Engineer: What is the target, and what are we starting from?

Analyst: The target is a single-stranded DNA-binding protein from Actinomycetota, possibly one domain of it. Proteins of this family coat single-stranded DNA while it is exposed. The binder is a nanobody. Nothing here has been tested at the bench: the structures and every effect on binding are model predictions. Residues are counted sequentially along each chain.

Target sequence: MRLHGRWQGALERELPSGDRLVTARVVVARPEGGVDALDCAVWPPGLRRRVLAWADGTQVEVAGSLRRRFFRTPAGAASRYEVQVQQIRRAPGPRGRRAATS

Starting nanobody: QVQLQESGGGLVQAGGSLRLSCAASGRILIIAFMGWFRQAPGKEREFVAAIHWSGGDTYDADSVKGRFAISRDNAKNTVYLQMNSLKPEDTAVYYCAASEDENWTSDTSPNTYWGQGTQVTVSS

Predicted starting complex, target first:
């Protein structure tokens, strides 16, 4: 899966195991108007440090695997879809990709 | 490792509104969920609402659906409970809670942190 959009809401999390991740959203504009916000999870330490340095609204290109996570709540069973990020970089927005000189 | 501080409780007439706040401090990066439970005199503590810390998805008890709304401000590490159309049956001590575990099934779940509670009284 590959996404191009705005990086928002990065938060570092620590699991009971002691493992860390960064959670965030990539906001993707729809051709017909409006947006889709996709939850992202970043596990590799180098990628975590990189994305934590980015301001909200940074344009990014994301490659990753879509995962459905299941968990239980006091209101019952629930699930969330998230992109497990494999590659991510800052990039121009969709209209500016052809303008990049490097 | 996590400290929770509630505010916003008080006395309100039936049909009225209140907003509760709960600020988290300490090792906040271990929090997977935050939420609210309540306990009326002589009753067991019951779930009210919860919010998933990273994704922001919310979950409500059936008894408060459409009347209460949980929300958060990540910059302040604070969750809010907006309570509208209050009924005398909503009278209780409201407890803020936070769970380290994504699988947070009840008020007796392990790895849960608790505030001291704030009284909400709804008069007829």
């Amino acid at each position: 899966m590959r996404l191009h959009g705005r990086w928002q809401g990065a938060l570092e999390r620590e699991l009971p195991s002691g493992d860390r991740l960064v959670t965030a959203r990539v906001v993707v504009a729809r051709p017909e108007g409006g947006v889709d916000a996709l939850d992202c999870a970043v596990w590799p330490p180098g990628l975590r440090r990189r994305v934590l340095a980015w301001a909200d609204g940074t344009q990014v290109e994301v490659a990753g695997s879509l995962r459905r996570r299941f968990f239980r709540t006091p209101a019952g069973a629930a699930s969330r879809y998230e992109v497990q990020v494999q590659q991510i970089r800052r990039a121009p927005g969709p209209r500016g990709r052809r303008a990049a000189t490097s | 490792q996590v400290q929770l501080q509630e505010s916003g409780g008080g006395l309100v007439q039936a049909g009225g509104s209140l907003r509760l706040s709960c600020a988290a401090s300490g090792r906040i990066l271990i929090i997977a969920f935050m939420g609210w439970f309540r306990q009326a005199p002589g009753k067991e503590r019951e779930f009210v609402a919860a919010i998933h810390w990273s994704g922001g998805d919310t979950y409500d008890a059936d008894s408060v659906k459409g009347r209460f709304a949980i929300s958060r401000d990540n910059a302040k590490n604070t969750v809010y409970l907006q309570m509208n159309s209050l009924k005398p049956e909503d009278t209780a001590v409201y407890y803020c809670a936070a769970s380290e575990d994504e699988n947070w099934t009840s008020d007796t779940s392990p790895n849960t942190y608790w505030g001291q509670g704030t009284q909400v009284t709804v008069s007829s």

Engineer: What does the site look like?

Analyst: It is mostly strands, and rich in charge. The target's arginines R13, R20, R25, R69, R72 and R80 sit among its acids E12, E14, D39 and E82. F71 adds an aromatic surface, and a loop with T73, P74 and A75 forms a less polar edge. In the starting model, the binder's CDR1 lies along R13 and E14, CDR2 reaches R80 and T23, and CDR3 runs beside R69, F71 and R72.

Engineer: The first step is S to G at position 106, in CDR3. What does the serine do?

Analyst: Very little: it only grazes the target's P74. The glycine version scores above the running best, so it is carried forward. G106 itself still only grazes P74, but the binder's F37 and W104 now rest against that proline, while L29 loses its contact with R13. Perhaps the smaller residue lets neighbouring aromatics settle closer.

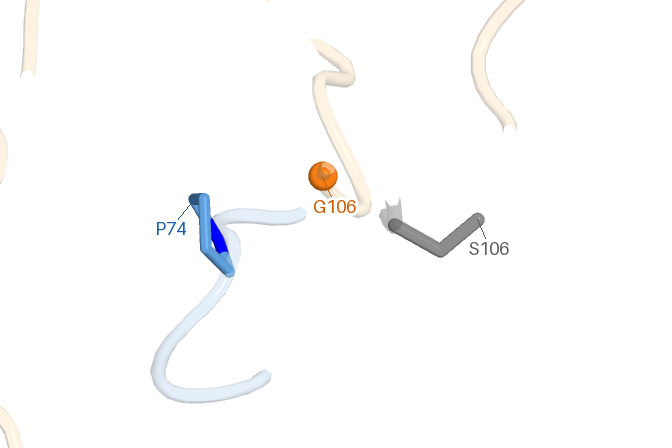
Close-up of S to G at position 106, with the old side chain in gray, the new residue in orange and the target's P74 in blue. Dashes in these pictures mark polar contacts in a single prediction; only those that persist from model to model count as bonds in the text.

Engineer: Next, I to A at position 31, in CDR1. The isoleucine's backbone hydrogen-bonds to the target's R13. Does the substitution matter?

Analyst: A great deal: it scores far below the running best and is dropped. The model can no longer place the binder with confidence. Alanine has a backbone too, so the listed bond doesn't explain the loss; the larger hydrophobic side chain may help hold the loop in shape.

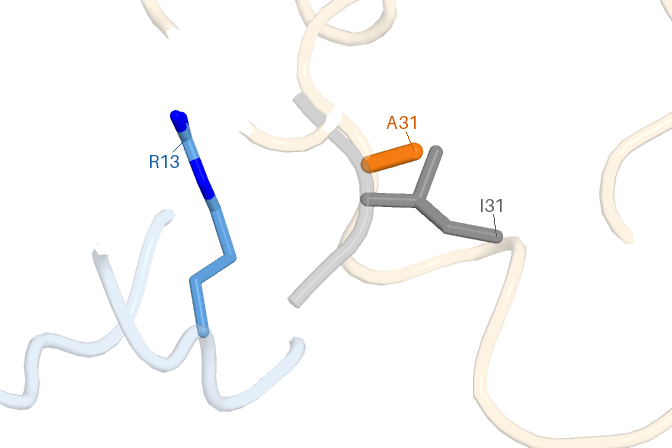
Close-up of I to A at position 31, with the target's R13.

Engineer: The next step is N to S at position 103, in CDR3. What is at stake?

Analyst: N103 lies against the target's F71, and its side chain hydrogen-bonds to the backbone of R72. The serine version scores below the running best, so asparagine stays. S103 keeps the bond to R72 and touches that residue's side chain, but loses F71. E102 even gains a salt bridge with R13, which evidently doesn't compensate. The likely cost is serine's shorter reach.

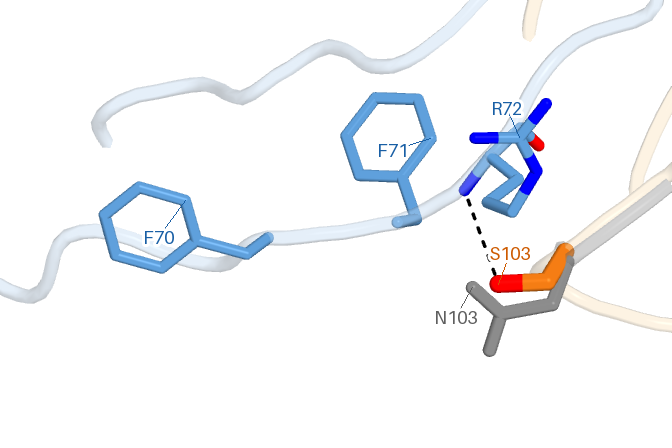
Close-up of N to S at position 103, with the target's F70, F71 and R72.

Engineer: Now D to N at position 57, in CDR2. Here the aspartate sits near the target's D39, like charge against like. What happens?

Analyst: The substitution is expected to reduce affinity, and it is not kept. N57 makes only slight contact with R80. Relieving the clash with D39 might have been expected to help, so the listed contacts don't explain the result. One possible reason is that the negative charge suits the nearby arginines; in the starting model, D57 formed a salt bridge with R80.

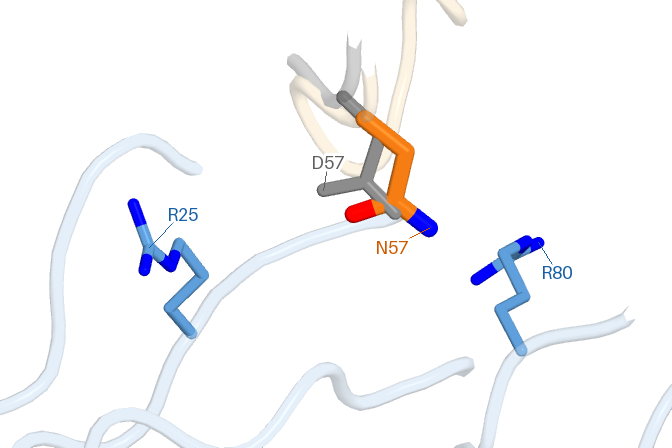
Close-up of D to N at position 57, with the target's R25 and R80.

Engineer: Then L to N at position 29, in CDR1. What does the leucine contribute?

Analyst: Its backbone pairs with the backbone of the target's E14, and its side chain rests on the same residue. This substitution scores level with the running best, which stays as it was. N29 keeps the backbone pairing and loses the side-chain contact. That contact seems to be worth little.

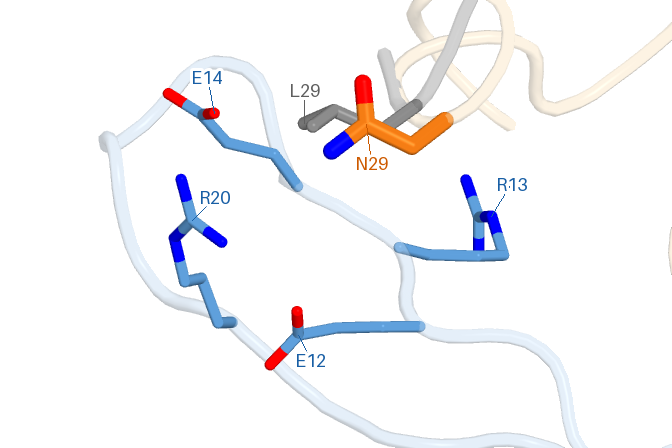
Close-up of L to N at position 29, with the target's E12, R13, E14 and R20.

Engineer: And L to Q at position 29, with the same leucine contacts at stake?

Analyst: Again there is no real change, and the leucine stays. Q29 also keeps the backbone pairing with E14 without the side-chain contact. Two polar replacements now agree, suggesting that the backbone matters more here than the side chain.

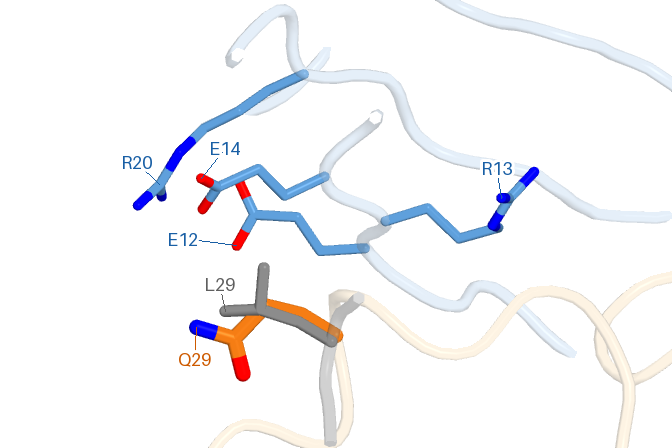
Close-up of L to Q at position 29, with the target's E12, R13, E14 and R20.

Engineer: One position along, I to N at position 30. The isoleucine only brushes the target's R13 and E14. Is it dispensable?

Analyst: No. The asparagine version falls far below the running best and is rejected, again without a pose the model trusts. Such slight contacts don't account for so large a drop. A polar side chain may unsettle a loop that relies on a hydrophobic one here.

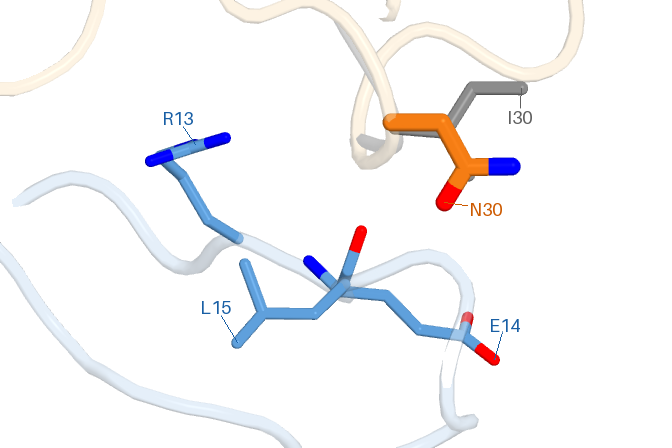
Close-up of I to N at position 30, with the target's R13, E14 and L15.

Engineer: Back in CDR2, the step is G to Y at position 55. The glycine has only a backbone hydrogen bond to the target's R25. What does tyrosine do?

Analyst: It is expected to enhance affinity, and it joins S106G in the running best. Y55 lies against D39, F71, R80 and E82, and hydrogen-bonds to R69 and E82. Some neighbours give up contacts: F37 leaves P74 and H52 leaves R80. The gain plausibly comes from a large aromatic side chain with a polar end filling space that glycine left empty.

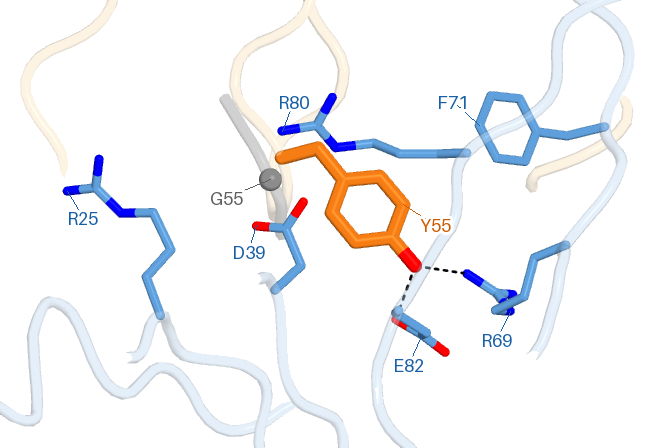
Close-up of G to Y at position 55, with the target's R25, D39, R69, F71, R80 and E82.

Engineer: With Y55 in place, consider H to Y at position 52, also in CDR2. The histidine now touches only the target's F71. Does the substitution help?

Analyst: Yes, it scores above the running best and is carried forward. Y52 settles on R80 instead of F71. Around it, S54 gains a hydrogen bond to R13 and F37 returns to P74, though Y55 loses its bond to R69. A broad aromatic ring beside an arginine is a favorable pairing, which may be part of the reason.

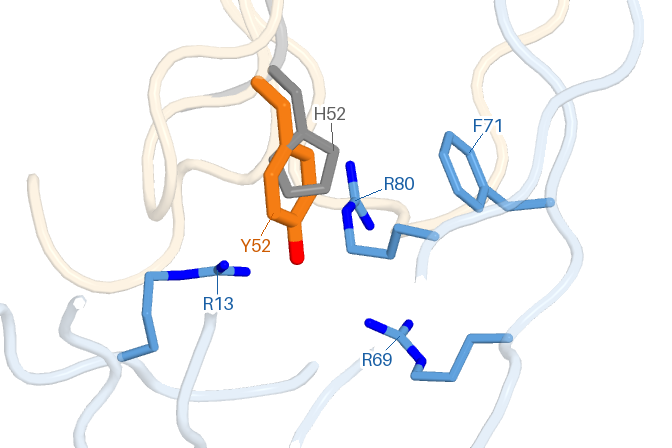
Close-up of H to Y at position 52, with the target's R13, R69, F71 and R80.

Engineer: Position 57 comes up again, this time D to L. The aspartate now has salt bridges with the target's R25 and R80, with D39 still close by. What does leucine do?

Analyst: It scores below the running best, so the aspartate remains. L57 rests on R80 but cannot form a salt bridge. W53 picks up L11, while backbone hydrogen bonds from L29 and Y55 disappear. As with asparagine, losing the negative charge probably hurts beside these arginines.

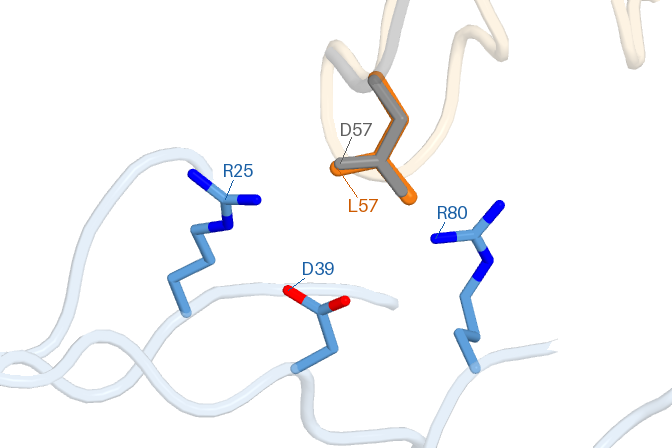
Close-up of D to L at position 57, with the target's R25, D39 and R80.

Engineer: In CDR1, the step is R to I at position 27. The arginine has a salt bridge with the target's E14 but sits near R20, another positive charge. Which effect wins?

Analyst: The salt bridge, it seems: the substitution is expected to reduce affinity and is set aside. I27 has no lasting contact with the target, and S54 loses its hydrogen bond to R13. An uncharged side chain cannot replace the attraction to E14.

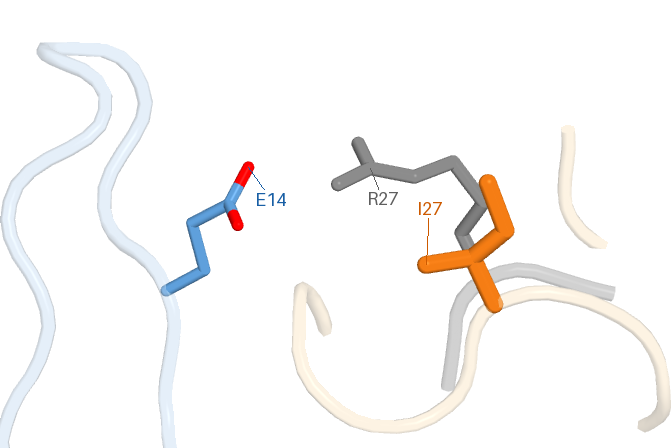
Close-up of R to I at position 27, with the target's E14.

Engineer: Next is T to I at position 105, in CDR3. The threonine rests on the target's R72. Would a more hydrophobic side chain do better?

Analyst: Not by this prediction: it lands below the running best, and threonine is kept. I105 rests on R72 just as threonine does, so the contacts don't explain the loss. Threonine's polarity may simply suit this charged surroundings better.

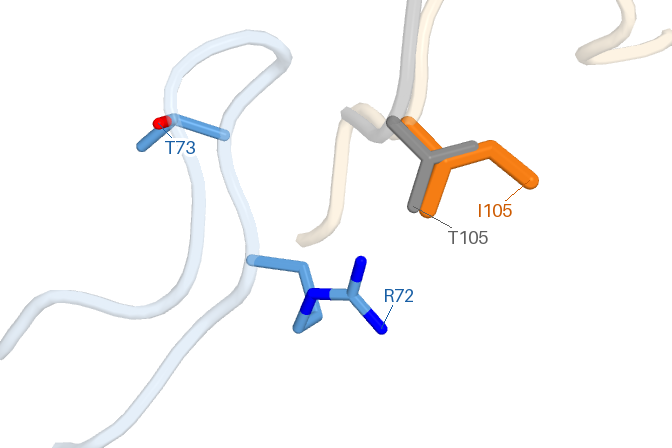
Close-up of T to I at position 105, with the target's R72 and T73.

Engineer: Now Y to F at position 52, which tests the new tyrosine on R80 by removing only its hydroxyl. Is the ring enough?

Analyst: Apparently not. Phenylalanine scores below the running best, and Y52 stays. F52 keeps the contact with R80, but L29 shifts from E14 to E12 and loses its backbone hydrogen bond to R13. The hydroxyl seems to matter, although no hydrogen bond from it to the target is seen.

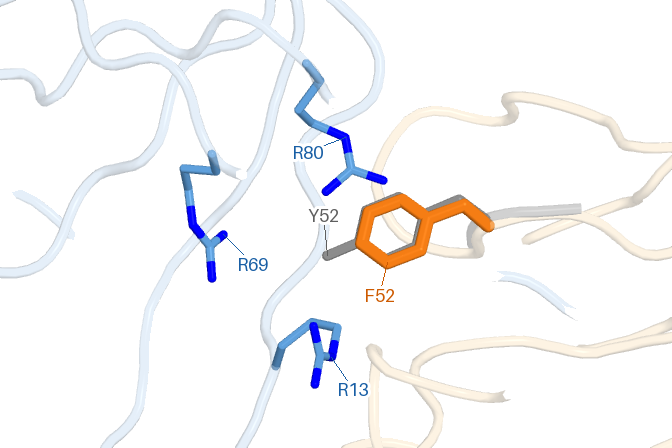
Close-up of Y to F at position 52, with the target's R13, R69 and R80.

Engineer: Then E to D at position 100, in CDR3. The glutamate just grazes the target's P16. Does shortening it change anything?

Analyst: Nothing notable: the two versions score about the same, and the glutamate is retained. D100 grazes P16 in the same way. Both the charge and the slight contact are preserved, which fits the flat result.

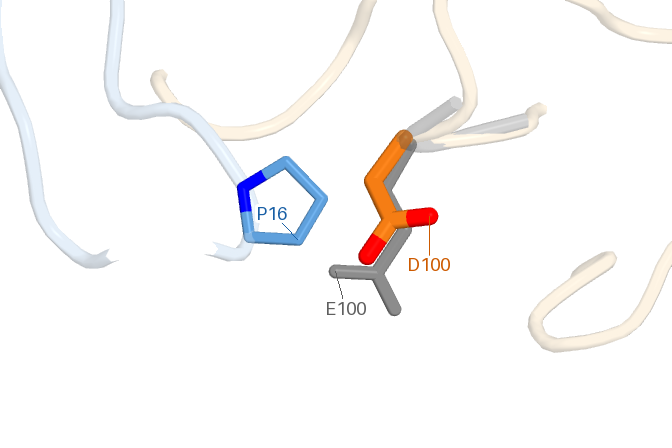
Close-up of E to D at position 100, with the target's P16.

Engineer: The next step is Y to R at position 55. The tyrosine touches T23, D39, C40, R80 and E82 on the target, with hydrogen bonds to R25, C40 and E82. Acids are nearby, so how does arginine fare?

Analyst: It is expected to reduce affinity, so Y55 stays. R55 does form salt bridges with D39 and E82, but it also brings a positive charge close to R80 and loses the packing against C40. The repulsion and the missing aromatic ring may together outweigh the new bridges.

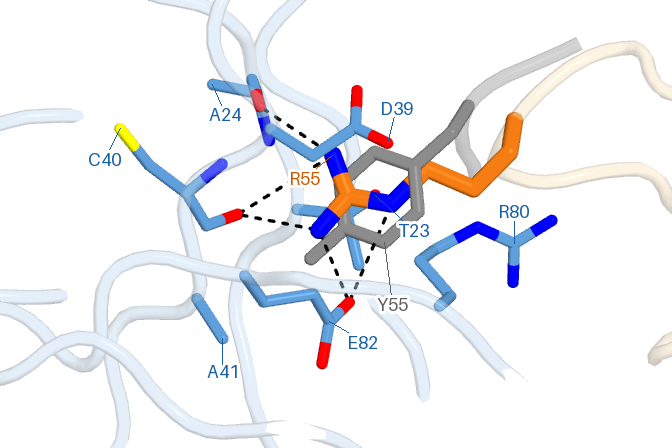
Close-up of Y to R at position 55, with the target's T23, A24, D39, C40, A41, R80 and E82.

Engineer: Now A to F at position 32, in CDR1. The alanine only skims the target's R13. Does added bulk pay?

Analyst: It doesn't: the phenylalanine version scores below the running best and is not adopted. F32 spreads over R13, E14 and L15, yet three links to R13 vanish: the backbone hydrogen bond from L29, the hydrogen bond from S54 and the salt bridge from E102. The bulk probably displaces neighbours that were better placed.

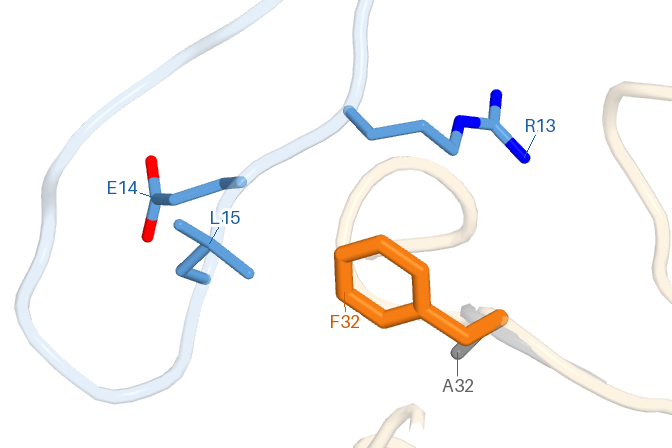
Close-up of A to F at position 32, with the target's R13, E14 and L15.

Engineer: Which design stands at the end?

Analyst: The one combining S106G, G55Y and H52Y. It scores far above the start, and the model is confident of its interface.

Final nanobody: QVQLQESGGGLVQAGGSLRLSCAASGRILIIAFMGWFRQAPGKEREFVAAIYWSYGDTYDADSVKGRFAISRDNAKNTVYLQMNSLKPEDTAVYYCAASEDENWTGDTSPNTYWGQGTQVTVSS

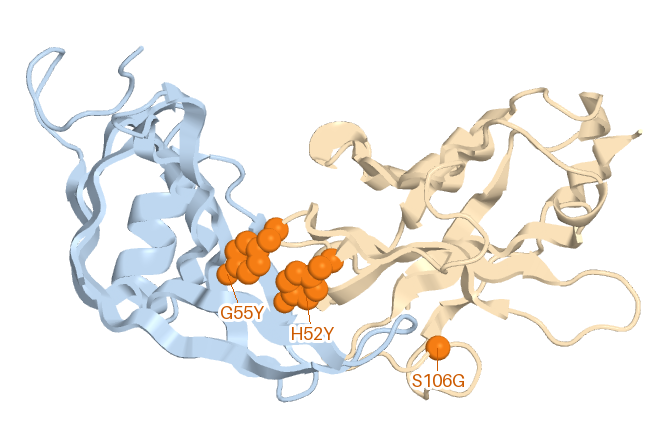
The whole final complex, with the target in pale blue, the binder in pale orange and the side chains that differ from the start as orange spheres.

Engineer: So what does this target want from a binder?

Analyst: The predictions favor polar-ended aromatics in CDR2. Tyrosine at 55 beats both glycine and arginine, and tyrosine at 52 beats histidine and phenylalanine. They also favor charges matched to the target's: a negative residue at 57 facing R25 and R80, and a positive one at 27 facing E14.

In CDR3, asparagine at 103 reaches both F71 and the backbone of R72, threonine suits 105, and glycine is preferred to serine at 106. In CDR1, keep isoleucine at 30 and 31, even though their visible contacts are few, and keep 32 small. Positions 29 and 100 tolerate the changes tried.

What to avoid is giving up a matched charge, placing a positive one beside R80, or adding bulk that costs neighbouring bonds to R13. Some doubt remains: the reasons are inferences, and several results, notably at 30, 31 and 105, are not explained by contacts. Whether the final design really binds is unknown.